The target is an amidohydrolase-related domain-containing protein from an unclassified Streptomyces.

Target sequence: MGQEHGSPVDEDRSLRQRGGGQELDRRGTVMYLHPAGEGVASPQITDHHLTWMVGAPVEDTVVAAQLITRGFVTRYPHVRILNSHFGGALPMLLERWDNLAHFEAPEAPLLPSQAARRMWYDTVAHSSQTALRAAVQAVGADRLVLGSDFPYQGGEHYLDTVAYIERAGLDAEDTQGILAGNAEALLGLA

Starting binder: LKDSENIAVIPMDEPLPETLKKVQDKIKEFKKNGKVVTIVIVQPNDDPPLILLFKSFDDLMKFVDS

Structure prediction before any mutation:
Amino acid sequence: MGQEHGSPVDEDRSLRQRGGGQELDRRGTVMYLHPAGEGVASPQITDHHLTWMVGAPVEDTVVAAQLITRGFVTRYPHVRILNSHFGGALPMLLERWDNLAHFEAPEAPLLPSQAARRMWYDTVAHSSQTALRAAVQAVGADRLVLGSDFPYQGGEHYLDTVAYIERAGLDAEDTQGILAGNAEALLGLA
Amino acid sequence: LKDSENIAVIPMDEPLPETLKKVQDKIKEFKKNGKVVTIVIVQPNDDPPLILLFKSFDDLMKFVDS
Repeated sequence: MGQEHGSPVDEDRSLRQRGGGQELDRRGTVMYLHPAGEGVASPQITDHHLTWMVGAPVEDTVVAAQLITRGFVTRYPHVRILNSHFGGALPMLLERWDNLAHFEAPEAPLLPSQAARRMWYDTVAHSSQTALRAAVQAVGADRLVLGSDFPYQGGEHYLDTVAYIERAGLDAEDTQGILAGNAEALLGLA
Repeated sequence: LKDSENIAVIPMDEPLPETLKKVQDKIKEFKKNGKVVTIVIVQPNDDPPLILLFKSFDDLMKFVDS
């Protein structure tokens, strides 16, 4: 007794993709997020010449929060997310986010702190020891990577970024990780 | 990954000044409509790194969620 199958073979359905996130995940991509400085288009920032002092880190913060609350980290585990500038205000806000997530992000699959510790953060902070120490405490030194330059930039900015890490009083393992070793994990080389 | 109406894809396969000029020009183009621009840099493992510019945060989130 045979079965009758009236449905056509739908090769087009097998070619449908979930879009940008799925493609980045398939590639095993490092997604390095960098702000444009507009501070999510706030007139209190753009109309008052606060683009780089405030706007950029506000964008860093908002993008990181949206990726966390939308579950991107869980849905696309092969995408290595690298946030600029320690994630903006993330180190200062992470515990607050954990305490409010049940109210403002009840469907997020992870606590914000759990998701944040699965992401990566560059150390570009105008040599701020305060920002570096906050980031180490919030996400761990093993999630920090030297980020003064893209792969195609170098020079004196790189040296300044190295020096302030070396002067931070971290132990040798954390210092070596930030300056070099953590990038191997980020790139999938370890 | 390709250009679209709401996403600019700029490969980092030229000297930095030329690449930055293309980025600045595209940011100005997107801002003509009064919209927020978000810069996302994607570094594929086996290709030159790409700069992705999104016309708005909504376009970035659509890209991520789609």

All structures here, and every verdict on whether binding strengthens, weakens or holds, come from computation rather than measurement.

## Round 1

What do Val42→Ile in the binder's second strand and Phe57→Tyr in its second helix do? Predicted affinity stays about the same. Ile42 trades the target's Leu24 and Thr29 for Val30 and Tyr32, while Tyr57 keeps target Val63 but exchanges Glu59 and Val62 for Val40. Contacts mostly move around, and the starting design remains the parent, the best design so far.

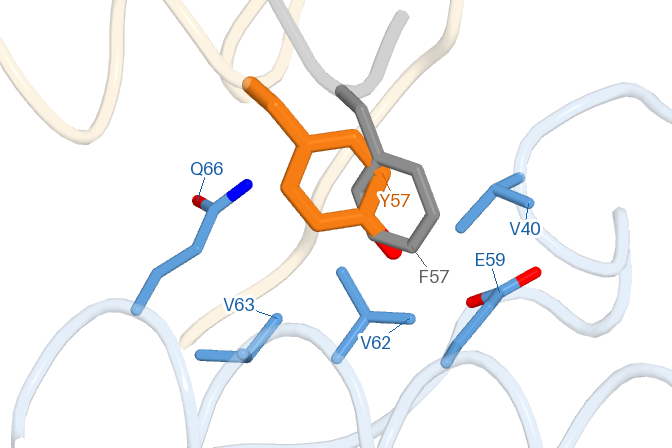
Phe57→Tyr, with the old side chain in gray, the new one in orange, and target Val40, Glu59, Val62 and Val63 in blue. Throughout, dashed lines are the polar contacts of just the one model drawn; a bond that most other predictions lack is treated as absent in the text.

## Round 2

How does the binder take Met12→Tyr, Met61→Ser and Phe63→Leu? Computed binding goes down, and no reliable complex emerges. In the parent, Met12 only grazes the target, but Met61 lies against its Gln66 and Arg70, and Phe63 against its Gly20 and Leu24. Shrinking both helix side chains may remove needed surface.

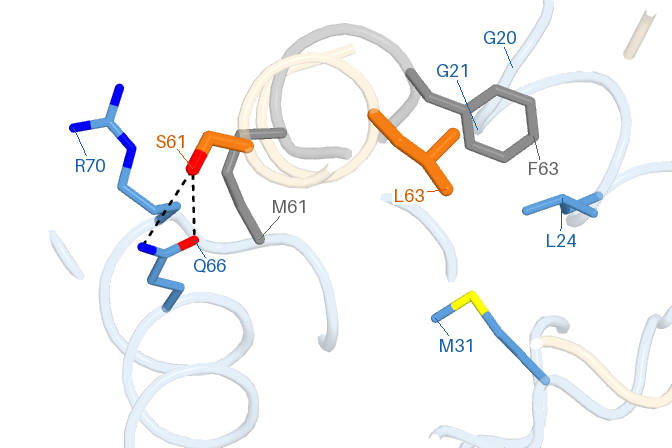
Phe63→Leu and Met61→Ser near target Gly20, Leu24, Gln66 and Arg70.

## Round 3

What follows from Val37→Leu in a loop and Gln43→His in the second strand? Predicted affinity hardly moves. Leu37, like valine, only brushes the target. The binder shifts, His43 rests on target Arg27 instead of pairing backbones with Val30, and binder Asp46 forms a salt bridge to Arg27. Gains and losses seem to cancel, so the parent stays.

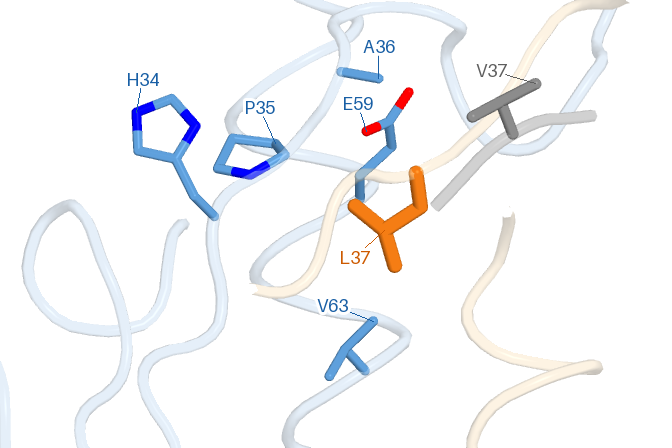
Val37→Leu beside target His34, Pro35, Ala36 and Glu59.

## Round 4

Do Met61→Tyr and, at the binder's C-terminus, Ser66→Gln make a difference? Computed binding is essentially unchanged. Tyr61 keeps methionine's contacts with target Gln66 and Arg70 and adds a hydrogen bond to the former. The new terminal glutamine, however, loses serine's bond to the backbone of target Gly20. Neither mutation is kept.

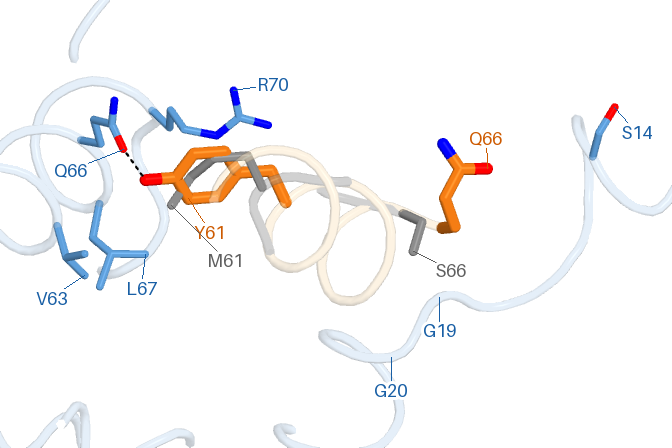
Met61→Tyr and Ser66→Gln with target Gly20, Gln66 and Arg70.

## Round 5

What about Phe63→Asn, Val64→Ala and Asp65→Ala, near the end of the chain? Predicted affinity falls, and the binder cannot be placed with confidence. The mutations remove the ring lying on target Gly20 and Leu24, trim the valine touching Leu67 and Phe72, and delete the charge paired with Arg70. Any of these could matter.

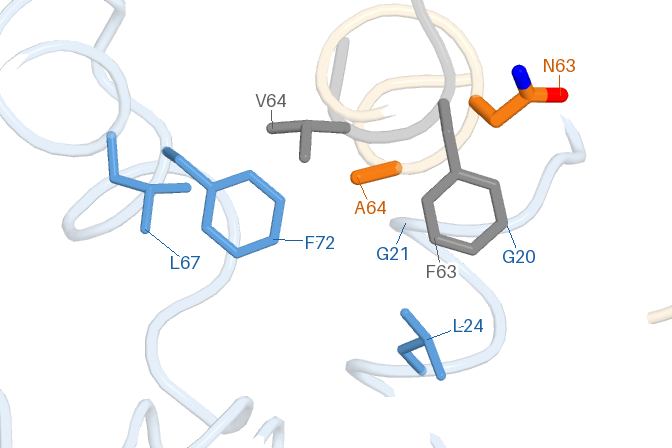
Val64→Ala and Phe63→Asn near target Gly20, Leu24, Leu67 and Phe72.

## Round 6

What happens when Phe57→Tyr is paired with Phe63→Gln? Predicted affinity decreases, leaving the binding mode uncertain. Tyr57 is tolerated in round 1, so suspicion falls on position 63. Glycine has no side chain, and a flat ring may cover target Gly20 better than a flexible, polar glutamine can.

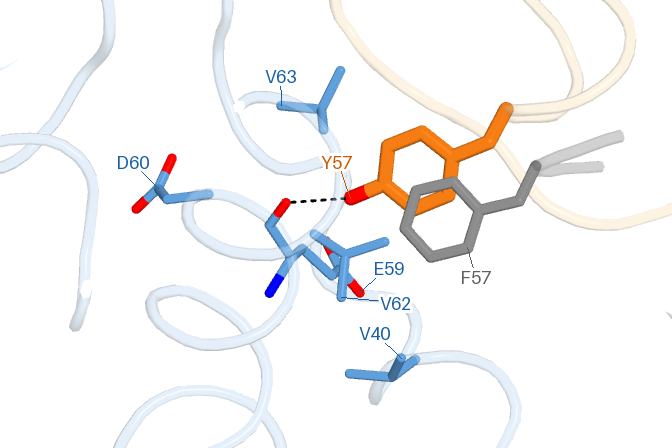
Phe57→Tyr near target Val40, Glu59, Val62 and Val63.

## Round 7

Where do Met12→Phe, Val40→Ile and Leu60→Arg lead? Computed binding holds roughly level, and the parent is retained. Phe12 finds no stable partner, and Arg60 still touches target Val63, presumably through its hydrocarbon stem. Binder Ile40 leaves target Met31 and Leu33 for His34 and a backbone bond with Tyr32, suggesting that the strand can sit in more than one way.

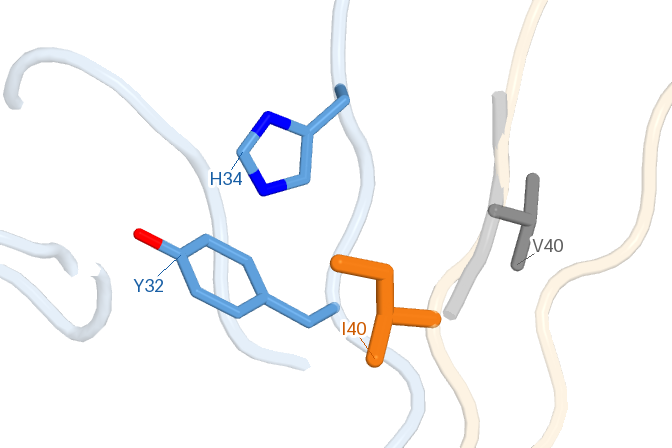
Val40→Ile by target Tyr32 and His34, with the old binder overlaid on the new pose.

## Round 8

How do Pro49→Leu, Phe63→His and Ser66→Gln fare? Computed binding goes down, with no dependable pose to inspect. Pro49 has no lasting target contact in the parent, and the terminal glutamine is tolerated in round 4. That again implicates the loss of Phe63, for which a smaller, more polar ring seems a poor substitute.

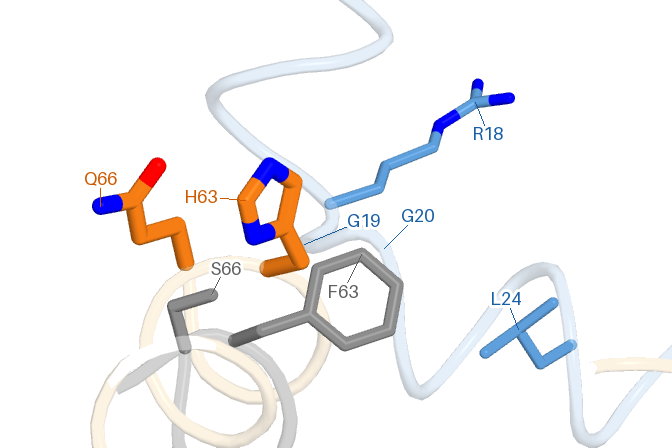
Phe63→His and Ser66→Gln near target Gly19, Gly20 and Leu24.

## Round 9

What comes of Ile39→Phe in the second strand and Met61→Phe in the second helix? Predicted affinity is little changed. Phe61 adds target Val63 and Leu67 to methionine's contacts. But the binder moves, and Phe39 settles on target Leu33 and Val63 without isoleucine's backbone bond to His34, perhaps offsetting the gain. The parent stands.

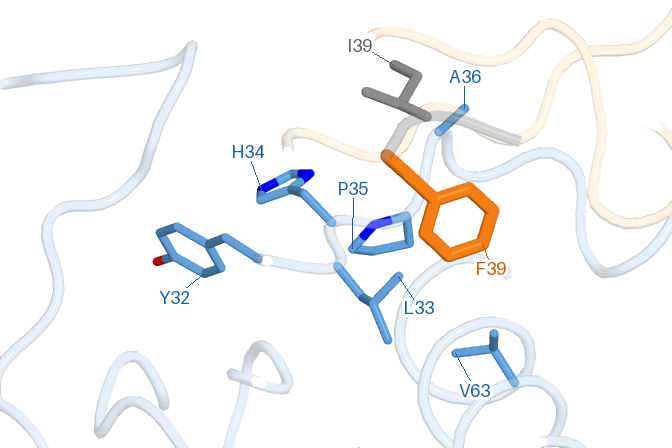
Ile39→Phe among target Leu33, His34, Ala36 and Val63.

## Round 10

And if Val42→Ile, Met61→Phe and Ser66→Val come together? Predicted affinity rises, and this becomes the parent. Ile42 keeps valine's partners, while Phe61 spreads across target Val63, Gln66, Leu67 and Arg70. Val66 gives up serine's bond to target Gly20 and nestles against Arg70, Phe72 and Tyr76, and binder Asp58 gains a salt bridge to Arg70. Broader hydrophobic burial is a plausible cause, though no mutation is isolated.

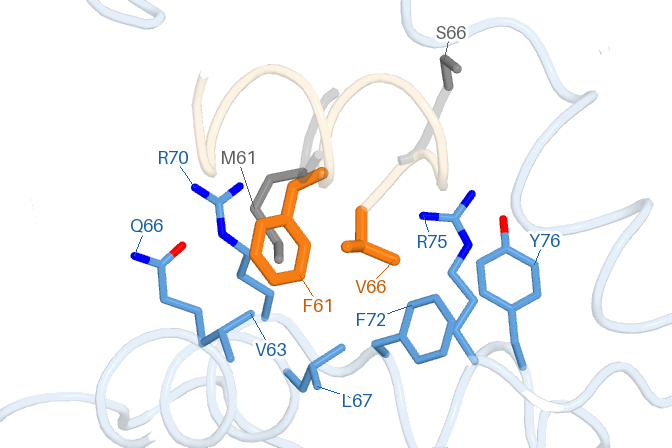
Ser66→Val and Met61→Phe with target Leu67, Arg70, Phe72 and Tyr76, the old binder overlaid on the new pose.

## Round 11

What is the effect of Val36→Ile and Pro44→Leu, both in loops, plus Phe57→Leu? Computed binding goes up, so all three carry forward. Proline had no steady contact, whereas Leu44 reaches target Leu24, Thr29 and Met31, a largely nonpolar patch. Ile36 retains only target Ala41, and Leu57 only Val63. The clearest local gain is at 44, though binder Met12 and Leu16 also come to rest on target Phe150.

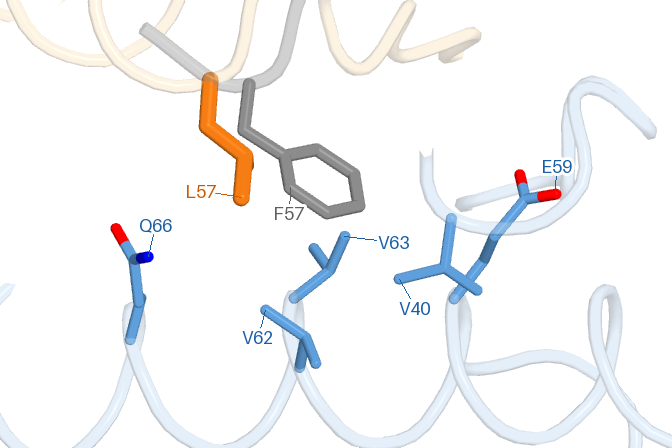
Phe57→Leu near target Val40, Glu59, Val62 and Val63.

## Round 12

How does this parent respond to Leu16→Thr in the first helix, Val37→Leu and Phe61→Met? Predicted affinity decreases. The smaller, polar Thr16 loses leucine's hold on target Phe150. Met61 meets the same residues as phenylalanine, though perhaps less fully, and Leu37's new backbone bond to target Ala36 evidently does not compensate.

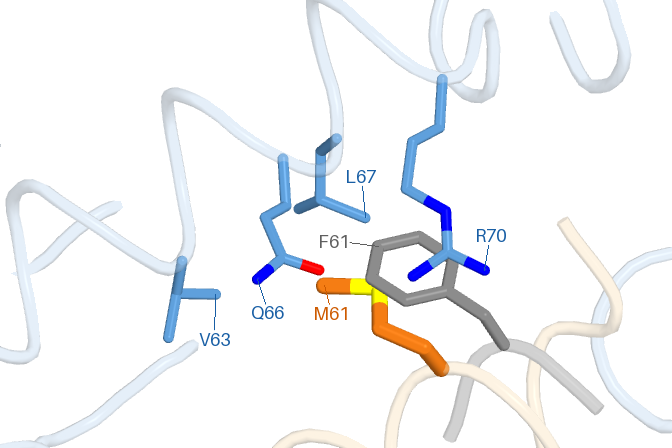
Phe61→Met against target Gln66, Leu67 and Arg70.

## Round 13

What do Leu44→Lys, Asn45→Pro and Phe61→Met bring? Predicted affinity falls. Lys44 abandons leucine's nonpolar patch and puts a positive charge near target Arg27. Pro45, which has no backbone NH to donate, loses asparagine's hydrogen bonds to target Val30. Met61 keeps the same partners, so the loop looks the likelier cause.

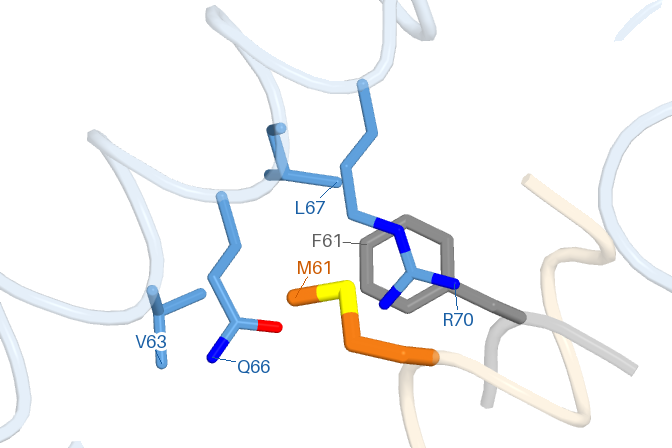
Phe61→Met beside target Val63, Gln66, Leu67 and Arg70.

## Round 14

What if Leu44→Lys is combined with Ile36→Thr instead? Computed binding goes down here too. The binder shifts, Thr36 only skims target Ala41, and Lys44 again sits near Arg27. Charge repulsion and lost hydrophobic contact would fit both lysine variants, although neither tests lysine alone.

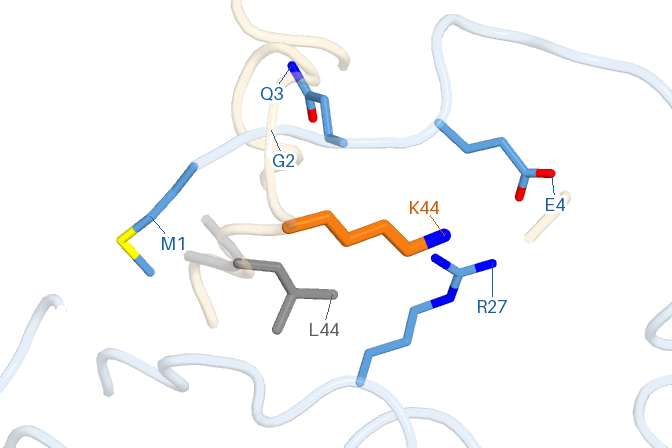
Leu44→Lys near target Arg27, with the old binder overlaid on the new pose.

## Round 15

What happens with Asn45→Phe and Asp46→Thr, further along that loop? Predicted affinity increases, giving a new parent. Phe45 keeps the backbone pairing with target Val30 and extends its contacts to Tyr32 and Leu187. Thr46 forfeits aspartate's salt bridge to target Arg27. Covering those hydrophobic side chains may be worth more than the ion pair.

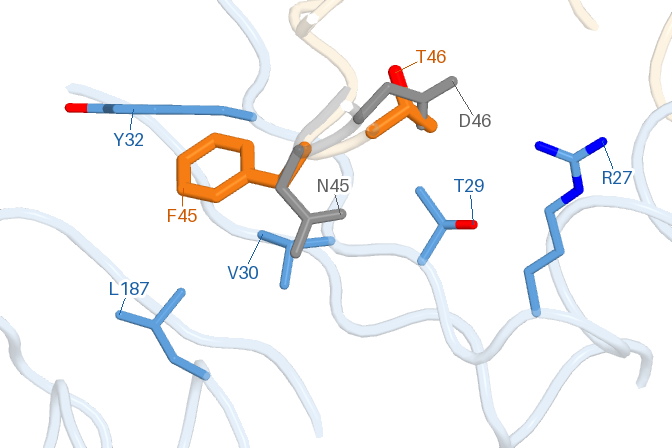
Asn45→Phe and Asp46→Thr with target Arg27, Val30, Tyr32 and Leu187.

## Round 16

How do Leu20→Ile and Lys31→Leu in the first helix work out alongside Asp65→Glu? Computed binding drops, and the mutations are set aside. Ile20 gains contact with target Phe150 and Pro151, but two salt bridges disappear. Leu31 touches target Glu38 without a charge to pair with it, and Glu65 holds Arg75 through a backbone bond instead. Those losses probably outweigh the added packing.

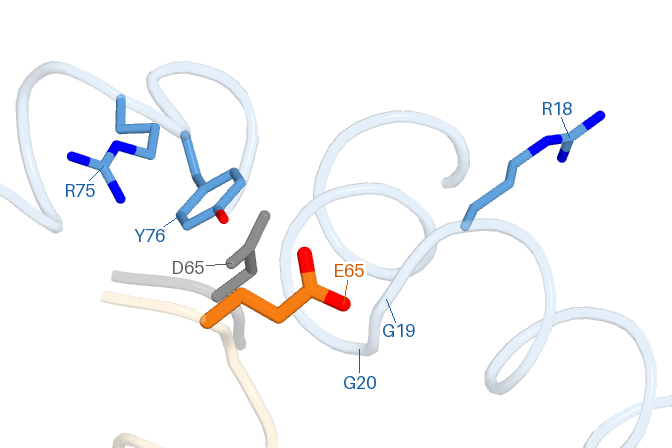
Asp65→Glu near target Gly19, Arg75 and Tyr76.

## Round 17

What results from Gln43→Ile with the reversion Phe45→Asn? Predicted affinity rises, and both mutations join the parent. The strand slides by one residue, so binder Val40, Ile42 and Leu44 now pair backbones with target His34, Tyr32 and Val30. Ile43 lies on target Thr29, and Asn45 bonds to the backbone of Gly28 and Val30. Leu44 takes over phenylalanine's patch at Tyr32 and Leu187, which may explain why the ring can be spared.

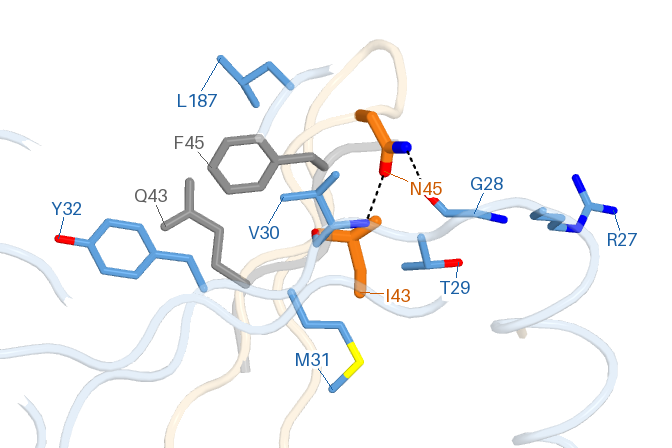
Phe45→Asn and Gln43→Ile along target Gly28, Thr29, Val30 and Tyr32.

## Round 18

What do Leu20→Arg, Val40→Thr and Leu57→Phe do to this arrangement? Predicted affinity falls sharply. Arg20 trades leucine's contact with target Tyr152 for contact and a hydrogen bond with Pro151. Thr40 keeps its backbone bond but loses target Ala36, and binder Ile27 and Thr38 part from target Glu38 and Glu59. Phe57 actually touches more residues than leucine. Replacing hydrophobic side chains with polar ones may contribute, but the contacts do not fully explain so large a drop.

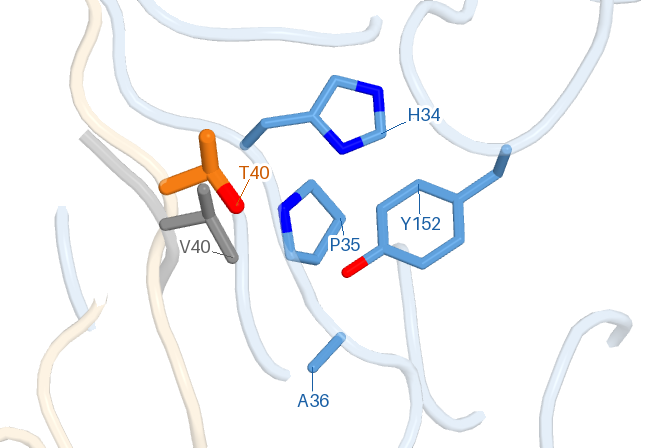
Val40→Thr beside target His34, Pro35 and Ala36.

## What the target wants

The best design comes from round 17, with predicted affinity far above the start and a confidently modelled interface. It carries Val36→Ile, Val42→Ile, Gln43→Ile, Pro44→Leu, Asp46→Thr, Phe57→Leu, Met61→Phe and Ser66→Val.

Final binder: LKDSENIAVIPMDEPLPETLKKVQDKIKEFKKNGKIVTIVIIILNTDPPLILLFKSLDDLFKFVDV

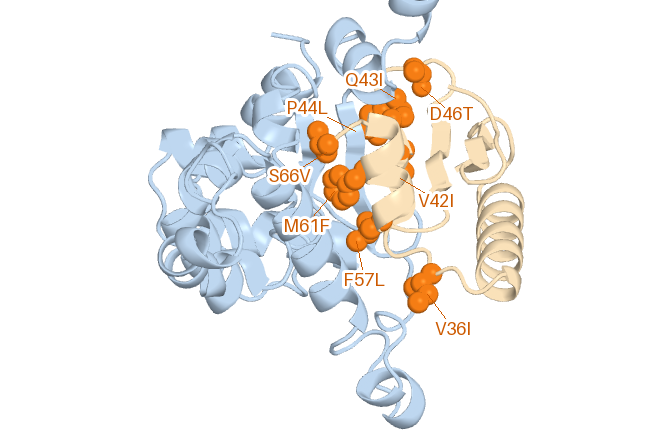
The final complex, with the target in pale blue, the binder in pale orange and side chains that differ from the start as orange spheres.

The predictions favor a binder strand that pairs backbones with target Val30, Tyr32 and His34 and bears hydrophobic side chains from 39 to 44. Leucine at 44 covers target Val30, Tyr32 and Leu187, and asparagine at 45 adds hydrogen bonds at the strand's end.

On the binder's second helix and tail, they favor Phe61 against target Gln66, Leu67 and Arg70, Phe63 over Gly20, and valines at 64 and 66 by Phe72 and Tyr76. Leucine suffices at 57. Binder Leu16 and Leu20 supply nonpolar contact around target Tyr152, while Lys31 and Asp58 complement the charges of target Glu38 and Arg70.

Since mutations always come in groups, the cautions are inferences. The predictions argue against replacing Phe63, placing lysine at 44 near target Arg27, stripping away the salt bridges at binder positions 31 and 65 together, or making the hydrophobic positions 16, 20, 36 and 40 polar.